# Changes to a minibinder against a MarR family regulator

The target is a MarR family transcriptional regulator from Methanobrevibacter.

Target sequence: MDSLDFDQVLFRINKLYTENTNSNLKEFNVTRSDMSFLLKLNEMGKVTQKDLAESRNLNNATVTRALERLEKKGFVKRIDDENDKRKRIVLLTSEGKQTINEILKKHESFKKDVFDDFDENELQNLMTLLDRILSKLEN

Starting binder: MDSRDRRDSLIRDVVNVLFNIFFFIPPDLSPSGRKVVRKYYMQYFDADDAEELVSVFRRMRRELERR

This is the structural model for those sequences.
């Protein structure tokens, strides 16, 4: 395979992955922006709205609008801190956690269908070759 | 498309394939290893350019290799 064929194959593979990812999000009424916030909350757990804004490098107004949207969809809830009423705690609802898990399951299922026919040695070799290509491209 | 843009596009494509292979989790990953992979999936999902994608991937590999 020459370098032109290689570029085309990679582009097509990634286009199909992106289409699958977007389709999975849409199935669950989740935008790409929604998923970004949901994944961050899933990692951080119970956090203040300020901490979430800082971790995302976003202003508070943007975060407030995003959380209102997610709360309306039932994915997050906000709880006032009893010791500091100006401090608001954000966490995923059970529906939010379940939605993340279902979306990630669909991503994993798609990738399993692609890679399941390759043994571990084949996948390691492919990763090694791709990593070598990446290193050359960075030089 | 100039050579810089083509190079960045190809870097993004290579890193994306590497992440997709890596997120196909082999049975021998520990629960802590799976947590590391999931943590970096979030950062991969947010990354917009080639330099950021490479950074995310390499940090994930370094964290996994410490085990």

None of these binders has been made or tested, and all structures and binding effects are predictions.

## Ile11 to Leu, Phe45 to Ile

The first mutant has leucine in place of Ile11 and isoleucine in place of Phe45. Ile11, on helix 1, touches target Leu134 and Leu137. Phe45, on helix 2, covers target Arg32, Met35, Ser36 and Leu39.

Predicted binding is reduced, so the starting design remains the current lead. Leu11 keeps both partners, while Ile45 reaches only target Leu39. The lost packing may contribute, but neither change is isolated.

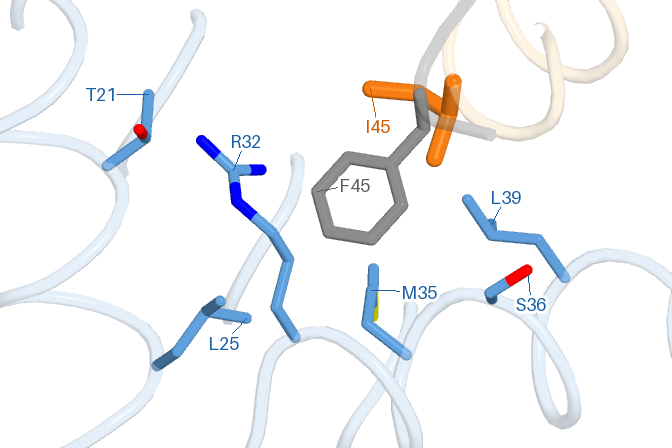
Isoleucine (orange) in place of Phe45 (gray), with target residues including Arg32, Met35, Ser36 and Leu39 in blue. Each close-up shows one of several predicted models, with close polar atoms joined by dashes; the text goes by what most predictions agree on, which may be fewer bonds.

## Asn16 to Leu, Lys39 to Ile

Leucine goes in place of Asn16, which grazes target Asn14 from helix 1, and isoleucine in place of Lys39, which has no lasting partner on helix 2.

Computed binding goes down. Leu16 rests against target Asn14, and Ile39 brushes target Glu43. Hydrocarbon side chains probably gain little beside these polar groups.

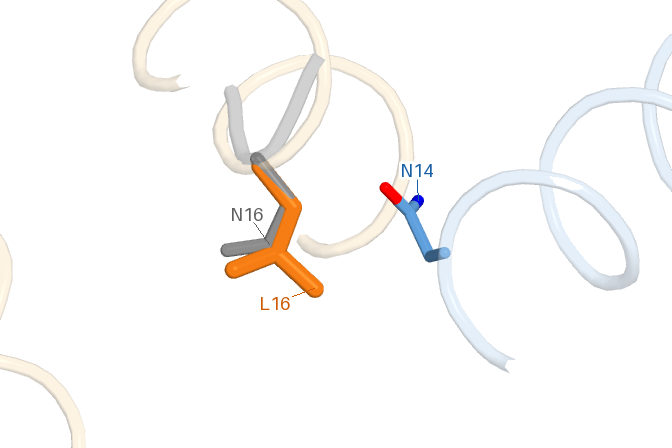
Leucine in place of Asn16, with target Asn14.

## Phe22 to Met, Phe57 to Met

This mutant carries methionine in place of both Phe22 and Phe57. Phe22, on helix 1, lies against target Met127, while Phe57, on helix 3, just reaches target Asp131.

Predicted affinity decreases sharply. The binder cannot be placed reliably, so its new contacts are unknown. One or both rigid rings may support the helical bundle better than flexible methionine does.

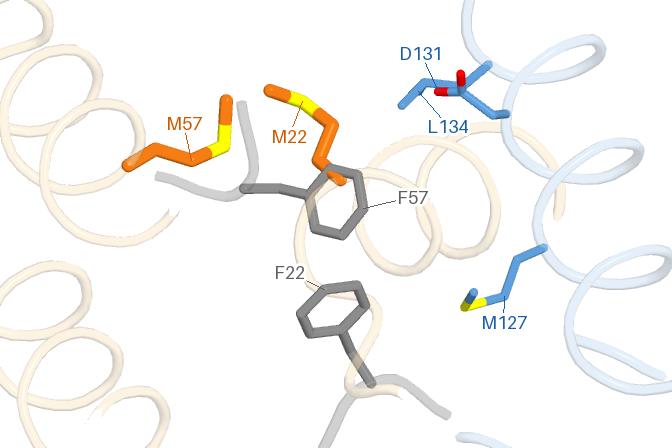
Methionine in place of Phe22 and Phe57, laid onto the earlier pose, with target Met127, Asp131 and Leu134.

## Phe24 to Tyr, Phe45 to Met

Here tyrosine stands in place of Phe24 and methionine in place of Phe45. Phe24 ends helix 1 against target Lys112 and Phe115, and Phe45 covers the target patch from Arg32 to Leu39.

Predicted binding is improved, and this mutant becomes the current lead. Tyr24 adds contact with target Lys111 and Leu123 and a hydrogen bond to target Asp116. Met45, like Ile45, keeps only target Leu39, so the wider coverage seems dispensable. The contacts point toward tyrosine, though the gain belongs to the pair.

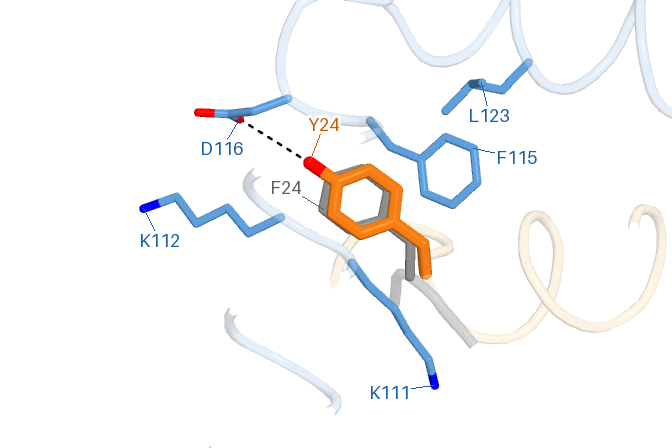
Tyrosine in place of Phe24, with target Lys111, Lys112, Phe115, Asp116 and Leu123.

## Lys39 to Arg

Arginine in place of Lys39 keeps the positive charge at a position with no regular target contact.

Predicted binding is essentially unchanged, and the current lead stays. Arg39 only skims target Glu43, apparently forming no useful salt bridge.

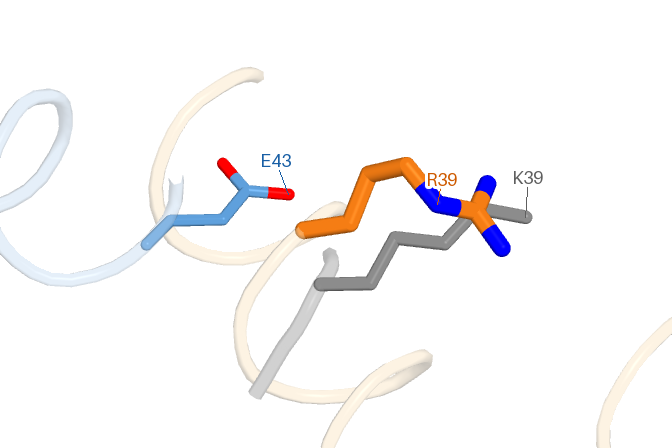
Arginine in place of Lys39, with target Glu43.

## Asn16 to Ser, Lys39 to Arg

Arginine in place of Lys39 now comes with serine in place of Asn16, a marginal neighbor of target Asn14.

Together they are expected to hurt. Ser16 still grazes target Asn14, and Arg39 finds no partner. Since arginine alone is neutral, serine is the likelier cause, although the contacts do not show why.

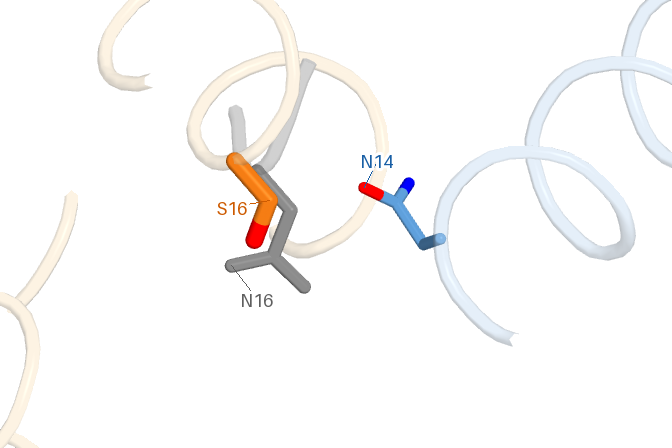
Serine in place of Asn16, with target Asn14.

## Arg38 to Leu

This mutant puts leucine in place of Arg38, a helix 2 residue that forms a salt bridge with target Glu43 in the current lead.

Computed binding goes down steeply, and no dependable pose emerges. Leucine cannot pair with a carboxylate, which may be part of the reason.

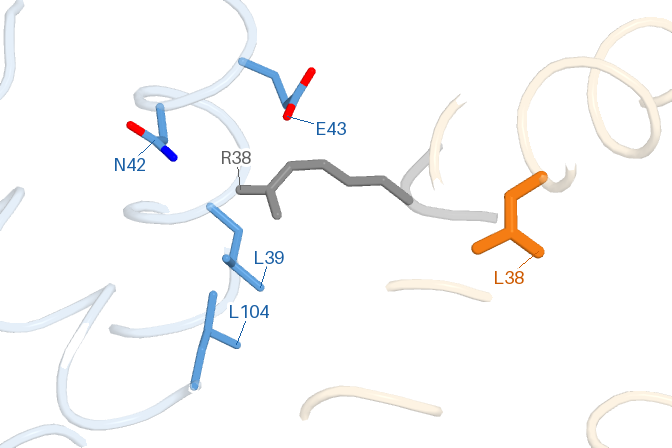
Leucine in place of Arg38, laid onto the earlier pose, with target Leu39, Asn42, Glu43 and Leu104.

## Phe23 to Ile

Isoleucine goes in place of Phe23, which lightly touches target Lys111 from helix 1.

Predicted binding is greatly reduced. Ile23 makes the same faint contact, but neighboring Tyr24 loses its hydrogen bond to target Asp116. A side chain that branches next to the backbone may disturb this end of the helix.

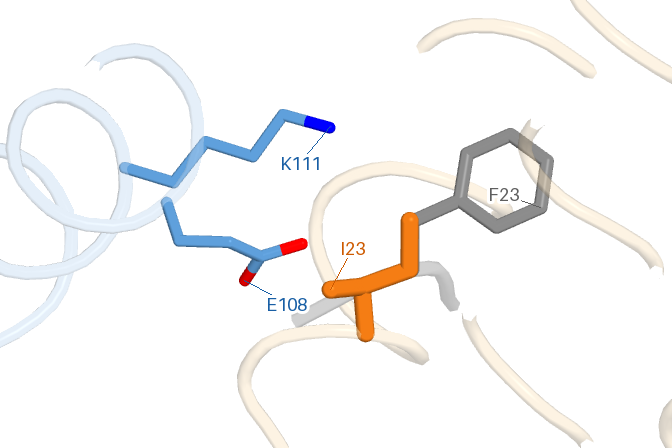
Isoleucine in place of Phe23, with target Glu108 and Lys111.

## Leu10 to Glu

The change is glutamate in place of the binder's Leu10, which sits on helix 1 against target Phe6, Asp7 and Leu137.

Predicted affinity decreases. Glu10 loses both hydrophobic partners and stays beside target Asp7, so lost packing and repulsion between negative charges probably both count.

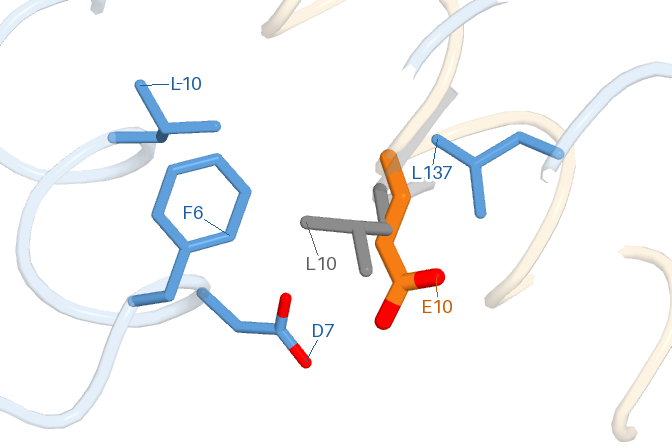
Glutamate in place of binder Leu10, with target Phe6, Asp7, Leu10 and Leu137.

## Phe22 to Leu, Arg58 to Tyr

This mutant combines leucine in place of Phe22 with tyrosine in place of Arg58. Phe22 touches target Met127. Arg58, on helix 3, forms salt bridges with target Asp131 and Glu138 and a hydrogen bond with target Ser135.

The pair is expected to hurt badly. Leu22 keeps its partner, while Tyr58 lies against target Leu134 and Glu138 without the polar links. Removing a positive charge from this acidic patch is plausibly costly, though leucine may share the blame.

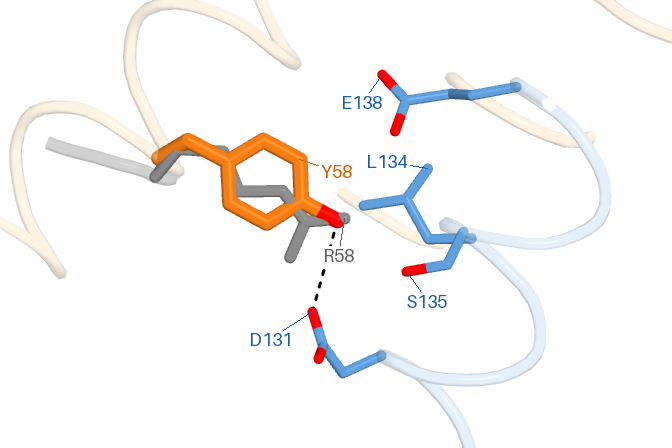
Tyrosine in place of Arg58, with target Asp131, Leu134, Ser135 and Glu138.

## Ile25 to Leu

Leucine goes in place of Ile25, which touches target Met127 from the loop after helix 1.

Predicted affinity increases, and Leu25 joins Tyr24 and Met45 in the current lead. The side chain now meets target Glu120 and Leu123. Moving the branch away from the backbone probably gives a better fit to this surface.

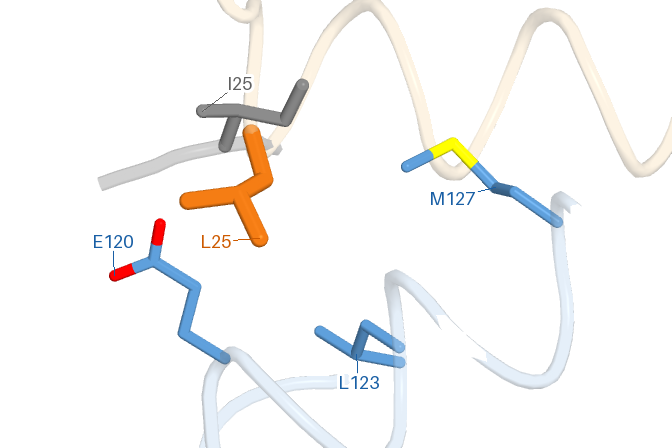
Leucine in place of Ile25, with target Glu120, Leu123 and Met127.

## Glu65 to Leu

Leucine in place of Glu65 alters a site late in helix 3 that has no persistent target contact.

Computed binding stays about level, and the change is not kept. Leu65 is also clear of the target, which likely explains the indifference.

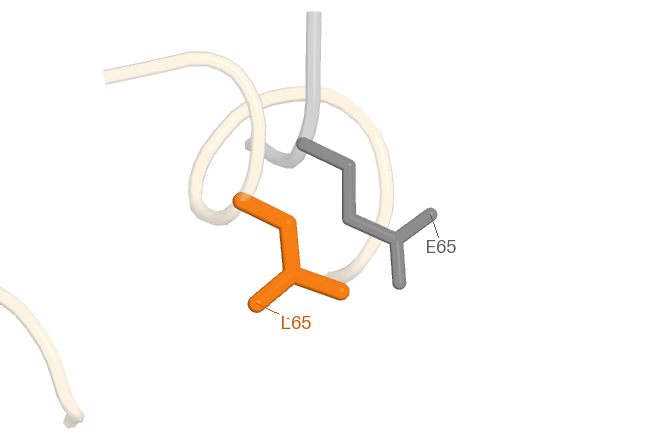
Leucine in place of Glu65, with no target residue near enough to draw.

## Arg38 to Leu, with Leu25 present

Leucine in place of Arg38 is tried on the current lead, where the arginine has no consistent target partner.

Predicted binding is strongly reduced. Leu38 just reaches target Leu39, and binder Leu25 loses touch with target Glu120. The earlier salt bridge therefore cannot be the whole explanation. Arginine may instead matter through overall charge or the binder's own structure.

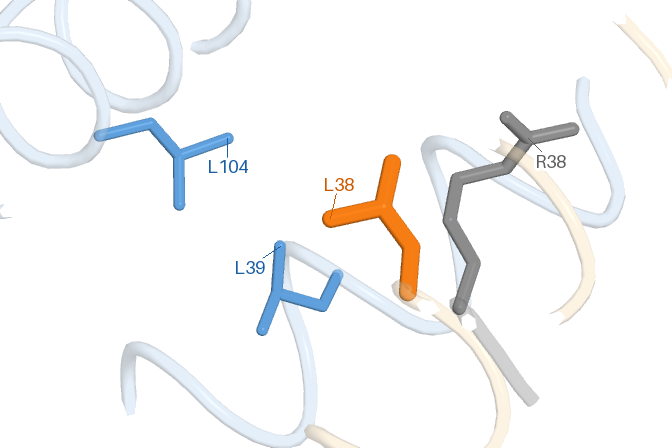
Leucine in place of Arg38, with target Leu39 and Leu104.

## Asp13 to Asn, Met42 to Glu

This mutant has asparagine in place of Asp13 and glutamate in place of Met42. Asp13, on helix 1, touches target Leu10 and makes side-chain and backbone hydrogen bonds to target Asn14. Met42, on helix 2, lies across target Leu39, Lys40 and Glu43.

Computed binding goes down. Of the hydrogen bonds, Asn13 keeps only the backbone one, while Glu42 gains a salt bridge with target Arg56. That gain may not repay the lost bond or the cost of a charge beside target Leu39.

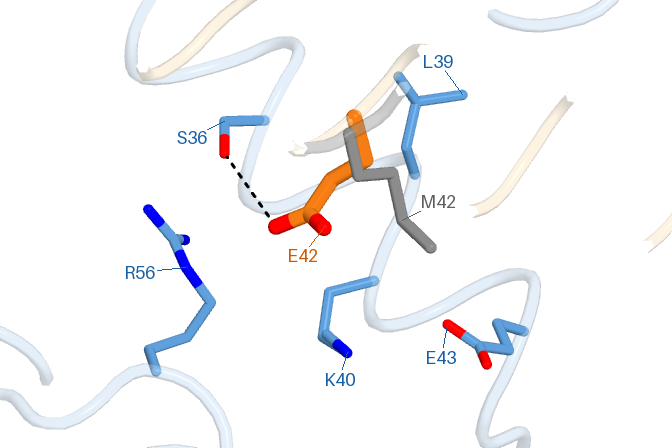
Glutamate in place of Met42, with target Ser36, Leu39, Lys40, Glu43 and Arg56.

## Asp13 to Asn, Asp28 to Tyr

Asparagine in place of Asp13, the partner of target Asn14, now accompanies tyrosine in place of Asp28, a loop residue without a stable target contact.

Predicted affinity decreases. Asn13 again loses the side-chain hydrogen bond, Tyr28 finds no partner, and Tyr24 slips off target Lys112 and Phe115. The recurring loss suggests that aspartate suits position 13, but asparagine is never tried alone.

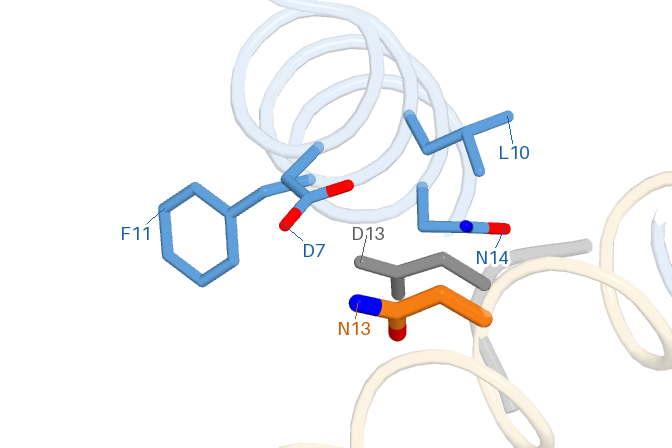
Asparagine in place of Asp13, with target Asp7, Leu10, Phe11 and Asn14.

## Asn16 to Ser, Phe22 to Leu

Serine goes in place of Asn16, at the edge of target Asn14, and leucine in place of Phe22, against target Met127.

These changes are expected to hurt. Both new residues keep the old partners, so their contacts explain little, though binder Met42 loses target Lys40. Each change also appears in an earlier unfavorable pair, leaving their shares uncertain.

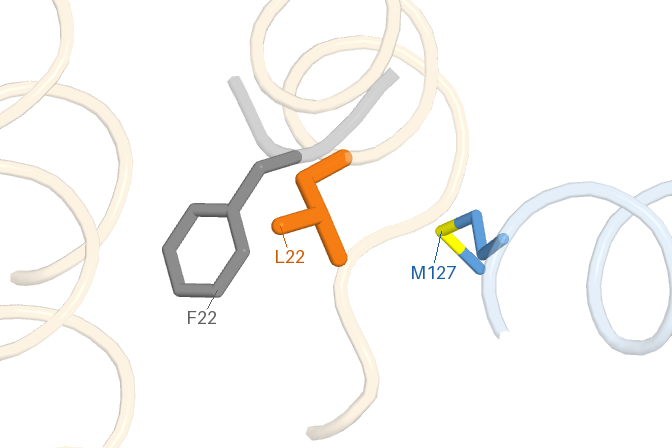
Leucine in place of Phe22, with target Met127.

## Asp46 to Thr

Threonine goes in place of Asp46, which makes a hydrogen bond with target Ser36 and a salt bridge with target Arg56 from helix 2.

Computed binding goes down markedly, and the binder has no trustworthy placement. Neutral threonine cannot supply the salt bridge, which may help position this helix.

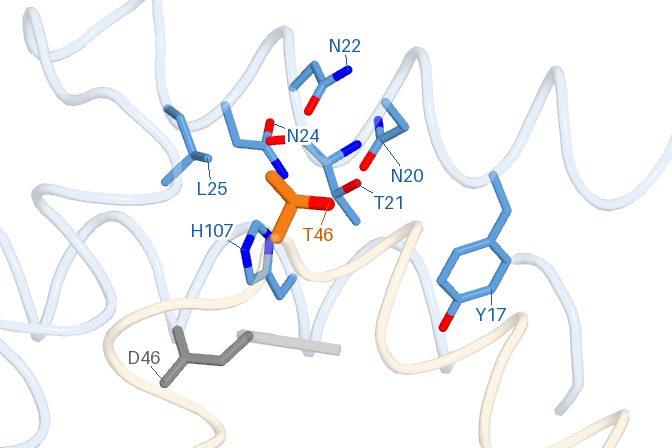
Threonine in place of Asp46, laid onto the earlier pose, with target residues including Tyr17, Thr21, Leu25 and His107.

## The resulting design and what the predictions favor

The best design has tyrosine in place of Phe24, leucine in place of Ile25 and methionine in place of Phe45. Its predicted binding is greatly improved over the start, and its interface is modelled with confidence.

Final binder: MDSRDRRDSLIRDVVNVLFNIFFYLPPDLSPSGRKVVRKYYMQYMDADDAEELVSVFRRMRRELERR

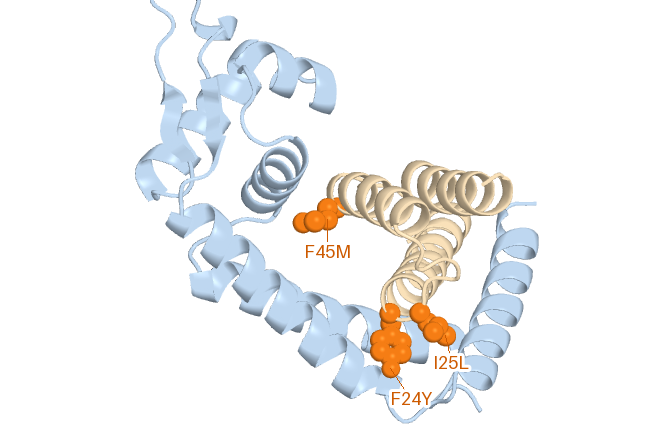
The whole final complex, with the target pale blue, the binder pale orange and the changed side chains as orange spheres.

The predictions favor a hydrophobic face on helix 1. Binder Leu10, Ile11, Val14, Val15, Val17, Leu18, Ile21 and Phe22 cover a surface that includes target Phe6, Phe115, Leu123, Met127, Leu130, Leu134 and Leu137. Near the end of that helix, they favor aromatic rings at positions 22 to 24, followed by leucine at 25, the only gain traced to a single change. Tyr24 retains its packing in the final model but not its hydrogen bond to target Asp116. On helix 2, Tyr41, Met42 and Met45 offer large, uncharged side chains to target Leu39.

Around this core, the predictions favor matched polar groups: aspartate at 13 for target Asn14, aspartate at 46 for target Ser36 and Arg56, and arginine at 58 for target Asp131 and Glu138. They disfavor an acid at binder position 10, isoleucine at 23, leucine at 38 and threonine at 46, and probably serine at 16. Binder Phe23 and Arg38 appear worth keeping even where they make little direct contact with the target.